# Shaping a minibinder for a Methanoregula response regulator

Let's begin with the surface the binder covers. Our target is a response regulator from Methanoregula sp., possibly a single domain of it, and the patch consists of one face of a helix, the neighbouring loops and a little of a strand. It mixes hydrophobic side chains with polar and acidic ones.

Here is the target: MTEKTVLIVEDEGLIALHLTETLENRRFRIIGTVHSGEMALQTLEKSQKPDLIIMDIGLTGSLDGIETARKIRQQYTIPIIFLTAYSDKNRMEKAKELSAVEYLIKPVTEEDLLTAIRNALDMPKP

And here is our starting minibinder, 70 residues long: MREEVLSYLEKAKNMYKKAIKKGVDPQFIKDFKKSLEKLTNAIENETMAPEGQILMAKIMIRYGKKFANQ

Every structure and binding effect we discuss is predicted by computation, and none is measured in a laboratory. In each trial, a script makes changes to the best design so far, which we'll call the baseline. Our first baseline is the starting design, which cannot be placed on the target with confidence.

## Trial 1: Threonine 47 to glutamine, isoleucine 59 to serine, arginine 62 to serine

We change threonine 47 to glutamine, isoleucine 59 to serine and arginine 62 to serine, and the result is a predicted loss. Position 47 lies in a binder loop, and the others in its third helix. Neither design has a dependable placement, so we have no contacts to explain the difference. We keep the starting design.

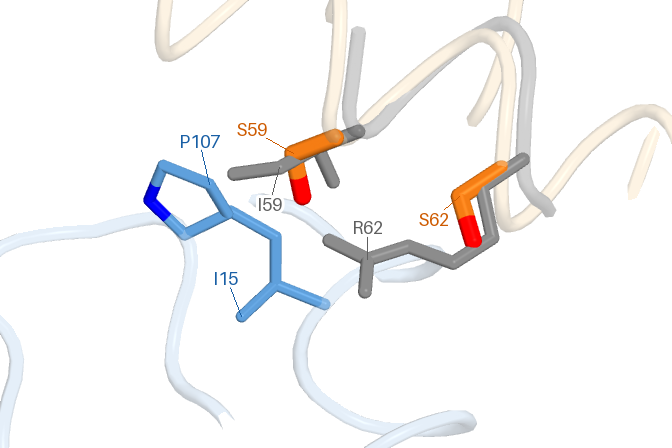
Isoleucine 59 to serine and arginine 62 to serine appear near target Ile15 and Pro107, with the old binder laid onto the new pose, old side chains gray, new ones orange and target residues blue. The close-ups each come from a single predicted structure, whose polar contacts are dashed; the description keeps to bonds found in a majority of the models.

## Trial 2: Glycine 52 to lysine

Changing glycine 52 to lysine brings a large predicted gain. The binder now takes up a well-defined position. From the third helix, Lys52 rests against target Ile105 and Pro107 and hydrogen bonds to their backbone.

Glycine has no side chain to offer, whereas lysine has a long hydrocarbon stem ending in an amino group. That combination seems to suit a place where hydrophobic side chains flank accessible backbone oxygens. This becomes our baseline.

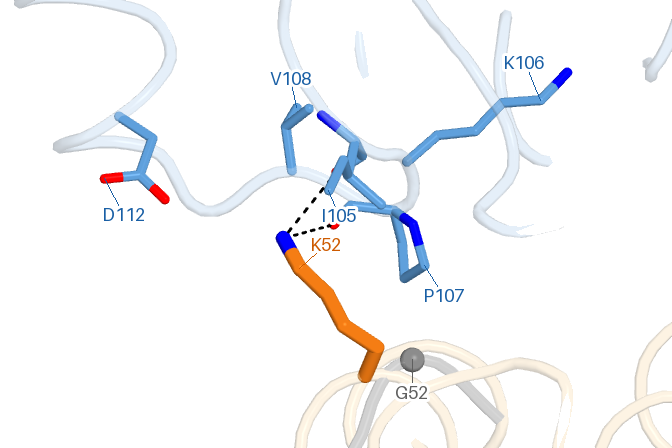
Glycine 52 to lysine is shown with target Ile105, Lys106, Pro107, Val108 and Asp112.

## Trial 3: Arginine 62 to leucine

With arginine 62 to leucine, we get a large predicted loss, and the binder's placement becomes uncertain again. Arg62 only grazes target Glu21, so its contacts don't explain so big an effect. Its positive charge may be useful near an acidic residue, but that is a guess. Arg62 stays.

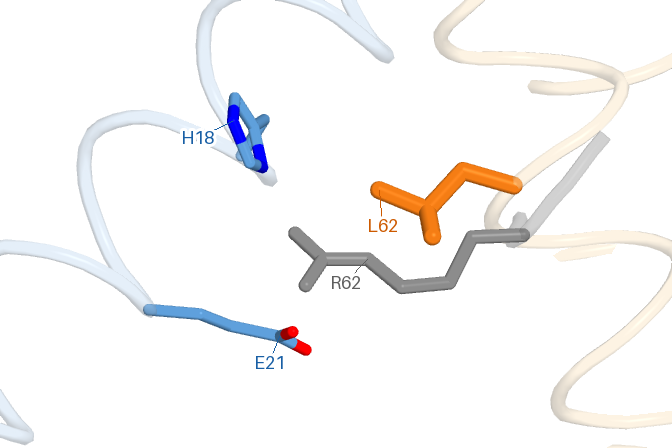
Arginine 62 to leucine is shown beside target His18 and Glu21.

## Trial 4: Alanine 49 to leucine

Turning alanine 49 to leucine leaves predicted binding essentially unchanged. Ala49, in the loop before the binder's third helix, has no consistent contact with the target, while the longer leucine reaches target Tyr86. Notice that a new contact need not make a better design. The baseline keeps its alanine.

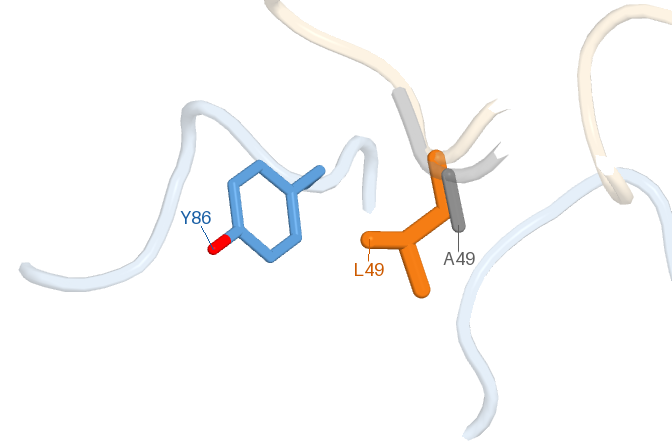
Alanine 49 to leucine is shown next to target Tyr86.

## Trial 5: Tyrosine 63 to leucine

Next comes tyrosine 63 to leucine, a predicted gain. In the third helix, Tyr63 lies against target Leu17, His18 and Glu21, and hydrogen bonds to that glutamate. Leucine keeps only the contacts with Leu17 and His18.

Now consider the binder's second helix. Phe28 meets target Leu17, Asp31 meets target Leu14, and Ser35 hydrogen bonds to target Glu12, although Lys38 stops resting against Glu12. Perhaps the smaller hydrophobic side chain lets both helices settle onto the target, outweighing the lost hydrogen bond. We carry Leu63 forward.

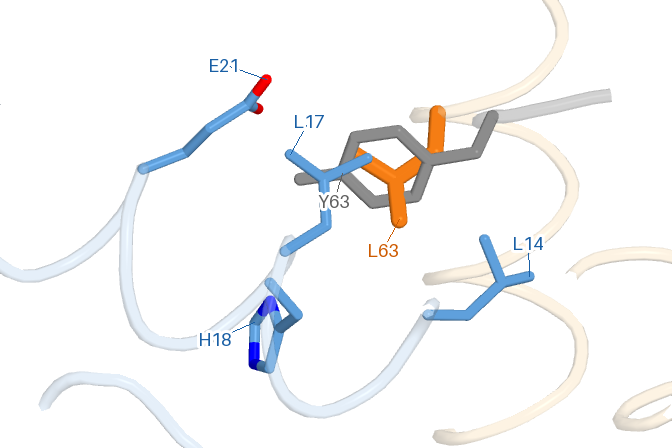
Tyrosine 63 to leucine is shown with target Leu14, Leu17, His18 and Glu21.

## Trial 6: Phenylalanine 67 to arginine

Changing phenylalanine 67 to arginine produces a predicted loss. Near the end of the third helix, Phe67 leans on target Leu17, which arginine merely brushes. Other contacts go too: binder Ser35 loses its hydrogen bond to target Glu12, Met60 leaves target Leu14, and Ala49 gives up the contact it has with target Tyr86 in this baseline. Removing the ring appears to loosen the wider interface here, so the baseline stands.

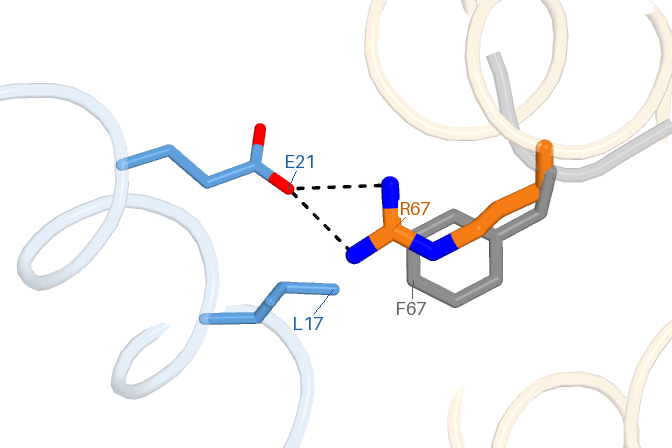
Phenylalanine 67 to arginine is shown near target Leu17 and Glu21.

## Trial 7: Aspartate 31 to asparagine, methionine 56 to lysine, leucine 63 to arginine

Together, aspartate 31 to asparagine, methionine 56 to lysine and leucine 63 to arginine cause a large predicted loss. In the baseline, Asp31 touches target Gly13 and Leu14, Met56 covers target Ile15 and Pro107, and Leu63 sits on target Leu17 and His18. The variant has no reliable placement. Putting positive charges into largely hydrophobic contacts is a plausible cause, though we cannot single out one change. We keep none of them.

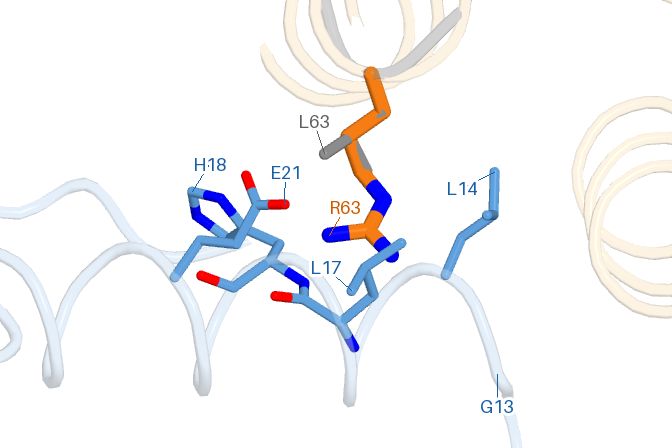
Leucine 63 to arginine is shown near target Leu14, Leu17, His18 and Glu21, with the variant laid onto the earlier design's pose.

## Trial 8: Asparagine 45 to phenylalanine, alanine 49 to leucine, phenylalanine 67 to arginine

Now we combine asparagine 45 to phenylalanine, alanine 49 to leucine and phenylalanine 67 to arginine, and we get a predicted gain. Position 45, in the second helix, makes no lasting target contact before or after, and position 49 touches target Tyr86 either way. Arg67 keeps the phenylalanine's contact with target Leu17 and adds a salt bridge to target Glu21. Meanwhile binder Leu63 reaches target Leu14, and binder Lys66 stops packing against Glu21.

Remember that Arg67 alone is a predicted loss, and Leu49 alone is neutral on an earlier baseline. The salt bridge may help, but the arginine's value evidently depends on its surroundings, and we cannot divide up the credit. All three changes enter the baseline.

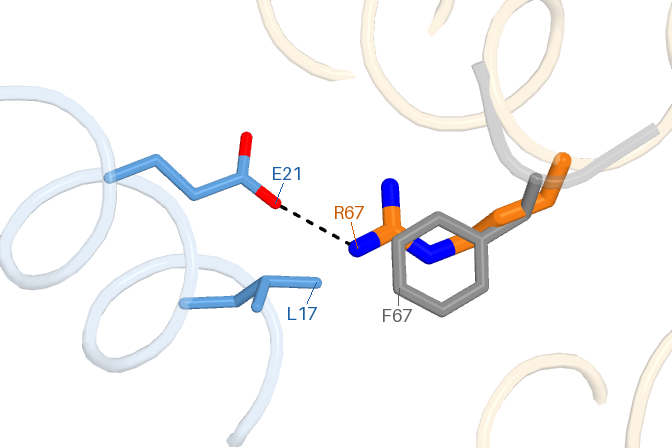
Phenylalanine 67 to arginine is shown with target Leu17 and Glu21.

## Trial 9: Serine 35 to alanine, threonine 47 to asparagine, isoleucine 59 to glutamine

Serine 35 to alanine, threonine 47 to asparagine and isoleucine 59 to glutamine add up to a large predicted loss. Ala35 still touches target Leu14 but lacks the hydroxyl that bonds to Glu12. Position 47 skims target Tyr86 and Ser87 as before. Gln59 stays against target His18 and hydrogen bonds to it and to the Val108 backbone, but gives up isoleucine's contact with Pro107.

Elsewhere, binder Lys38 gains contact with target Glu12 and Leu63 with target His18, while Leu55 loses target Val108. The new bonds apparently fail to repay what is lost, perhaps because polar groups must shed water to form them. The changes can't be separated, and the baseline holds.

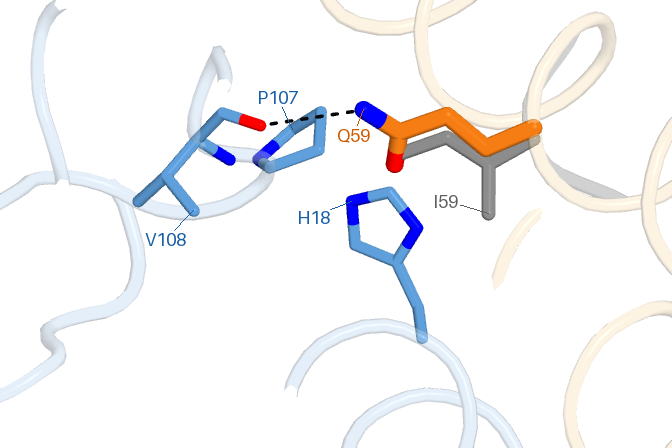
Isoleucine 59 to glutamine is shown with target His18, Pro107 and Val108.

## Trial 10: Lysine 52 to glycine

Taking lysine 52 to glycine gives a large predicted loss. Without the side chain that holds target Ile105 and Pro107 and bonds to their backbone, the binder can no longer be placed reliably. Even with its later improvements, the design seems to depend on this anchor, and we retain it.

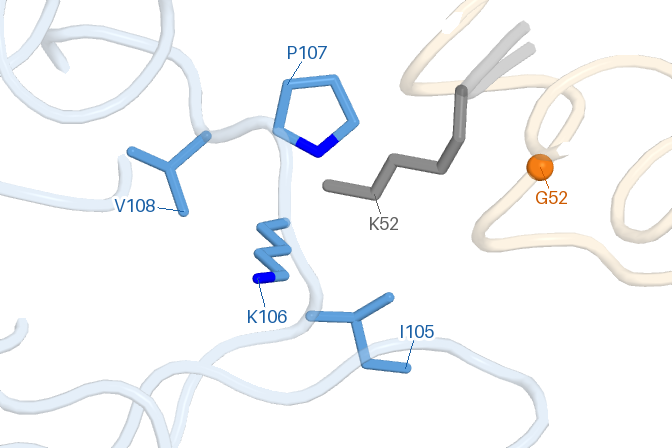
Lysine 52 to glycine is shown near target Ile105, Lys106, Pro107 and Val108, with the variant laid onto the earlier design's pose.

## Trial 11: Methionine 56 to isoleucine, leucine 63 to threonine, arginine 67 to glutamate

When we change methionine 56 to isoleucine, leucine 63 to threonine and arginine 67 to glutamate, the predicted loss is large. Beforehand, Met56 touches target Pro107, Leu63 touches target Leu14 and Leu17, and Arg67 engages target Leu17 and Glu21. Afterwards, we can't say where the binder sits.

There are several suspects. Glutamate may repel Glu21, threonine offers less hydrophobic surface, and isoleucine branches close to the backbone, where methionine is slender. This trial cannot distinguish among them, and we discard the set.

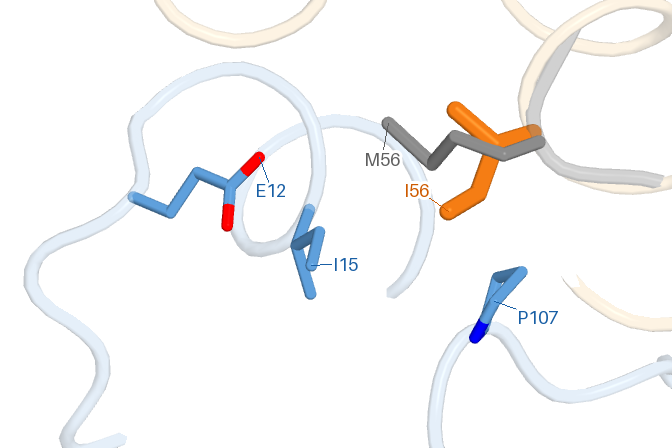
Methionine 56 to isoleucine is shown near target Glu12, Ile15 and Pro107, with the variant laid onto the earlier design's pose.

## Trial 12: Phenylalanine 28 to isoleucine

Phenylalanine 28 to isoleucine comes out as a large predicted loss. From the second helix, the phenylalanine ring lies across target Leu14 and Leu17, whereas isoleucine maintains no target contact. Both are hydrophobic, so the likely difference is reach. Phe28 remains.

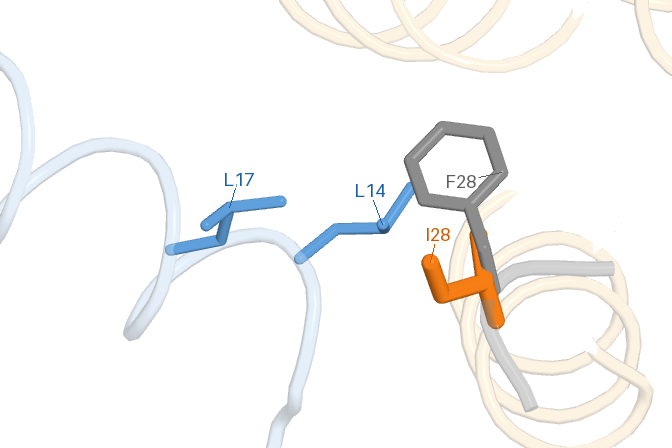
Phenylalanine 28 to isoleucine is shown beside target Leu14 and Leu17.

## Trial 13: Lysine 52 to tyrosine

For lysine 52 to tyrosine, we see a predicted loss. Tyrosine still rests on target Ile105 and Pro107, but the backbone hydrogen bonds disappear, and binder Leu55 loses target Val108. The setback is milder than with glycine, which suggests that packing supplies part of lysine's value and hydrogen bonding adds to it. We stay with lysine.

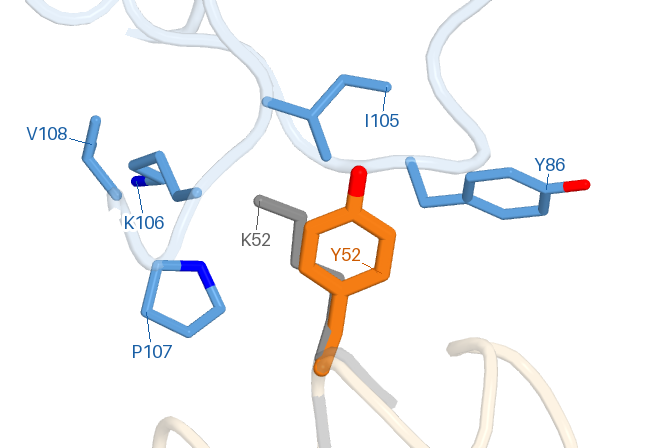
Lysine 52 to tyrosine is shown with target Tyr86, Ile105, Lys106, Pro107 and Val108.

## Trial 14: Isoleucine 59 to methionine

Changing isoleucine 59 to methionine leads to a large predicted loss. Isoleucine spans target His18 and Pro107, linking the helix and loop sides of the patch. Methionine keeps His18 but trades Pro107 for Ile15, and binder Leu55 again parts from target Val108. A longer, more flexible hydrophobic chain seems a poor substitute for that bridge, so Ile59 stays.

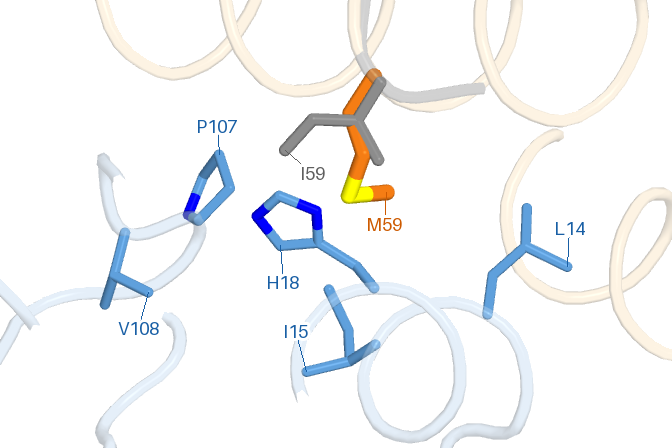
Isoleucine 59 to methionine is shown with target Leu14, Ile15, His18, Pro107 and Val108.

## Trial 15: Arginine 62 to serine, arginine 67 to phenylalanine, alanine 68 to isoleucine

We try arginine 62 to serine, arginine 67 to phenylalanine and alanine 68 to isoleucine, all in the third helix, and a large predicted loss follows. Position 62 loses its faint touch on target His18. Phe67 keeps target Leu17 but cannot form the salt bridge to Glu21, and position 68 has no stable target contact in either form. Binder Ile59 also slips off target Pro107. Lost positive charge and that broken contact could both contribute, though neither is isolated. The baseline is unchanged.

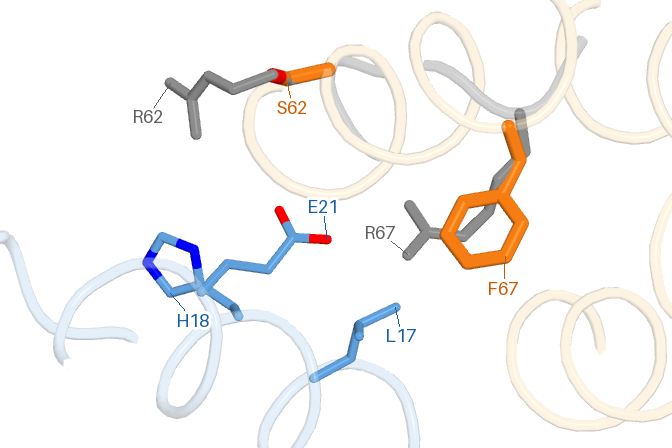
Arginine 67 to phenylalanine and arginine 62 to serine are shown with target Leu17, His18 and Glu21.

## Trial 16: Isoleucine 59 to valine

Changing isoleucine 59 to valine yields a large predicted loss. Valine, just one carbon smaller, still touches target His18 but no longer reaches Pro107. Binder Ser35 loses its hydrogen bond to target Glu12, while Lys38 moves against that glutamate. Glutamine, methionine and valine all miss Pro107, which suggests that isoleucine's particular shape matters. We keep it.

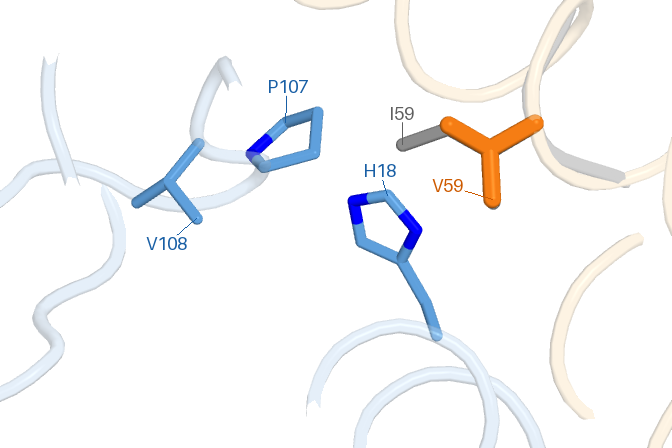
Isoleucine 59 to valine is shown with target His18, Pro107 and Val108.

## What this target wants from a binder

Our best design is the one from trial 8, a large predicted gain over the start, with a confidently modelled interface. It carries glycine 52 to lysine, tyrosine 63 to leucine, asparagine 45 to phenylalanine, alanine 49 to leucine and phenylalanine 67 to arginine.

Here is its sequence: MREEVLSYLEKAKNMYKKAIKKGVDPQFIKDFKKSLEKLTNAIEFETMLPEKQILMAKIMIRLGKKRANQ

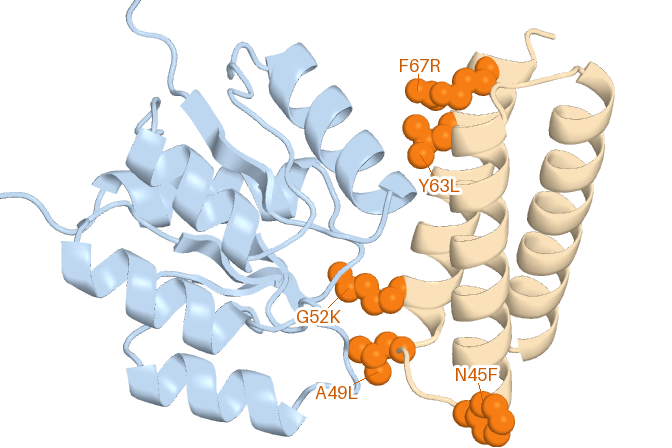
The whole final complex is shown with the target pale blue, the binder pale orange and the side chains that differ from the start as orange spheres.

Around target Ile105 and Pro107, the predictions favor a lysine at binder position 52 that both packs and bonds to the backbone. Binder Met48, Leu55 and Met56 add hydrophobic cover on the proline, and Ile59 bridges from there to target His18.

Over target Leu14 and Leu17, they favor a large ring at binder position 28 and leucine over tyrosine at 63, with Phe32 and Met60 alongside. Polar partners meet the acidic residues: binder Ser35 and Lys38 at target Glu12, and Lys66 and Arg67 at target Glu21. Arg67 comes out ahead only in company with Phe45 and Leu49, and Arg62 is favored despite its slight contact.

The predictions argue against replacing Lys52, shortening Phe28 or reshaping Ile59. More tentatively, they also discourage putting charges at binder positions 56 and 63, or stripping positive charge from the part of the third helix that faces target Glu21.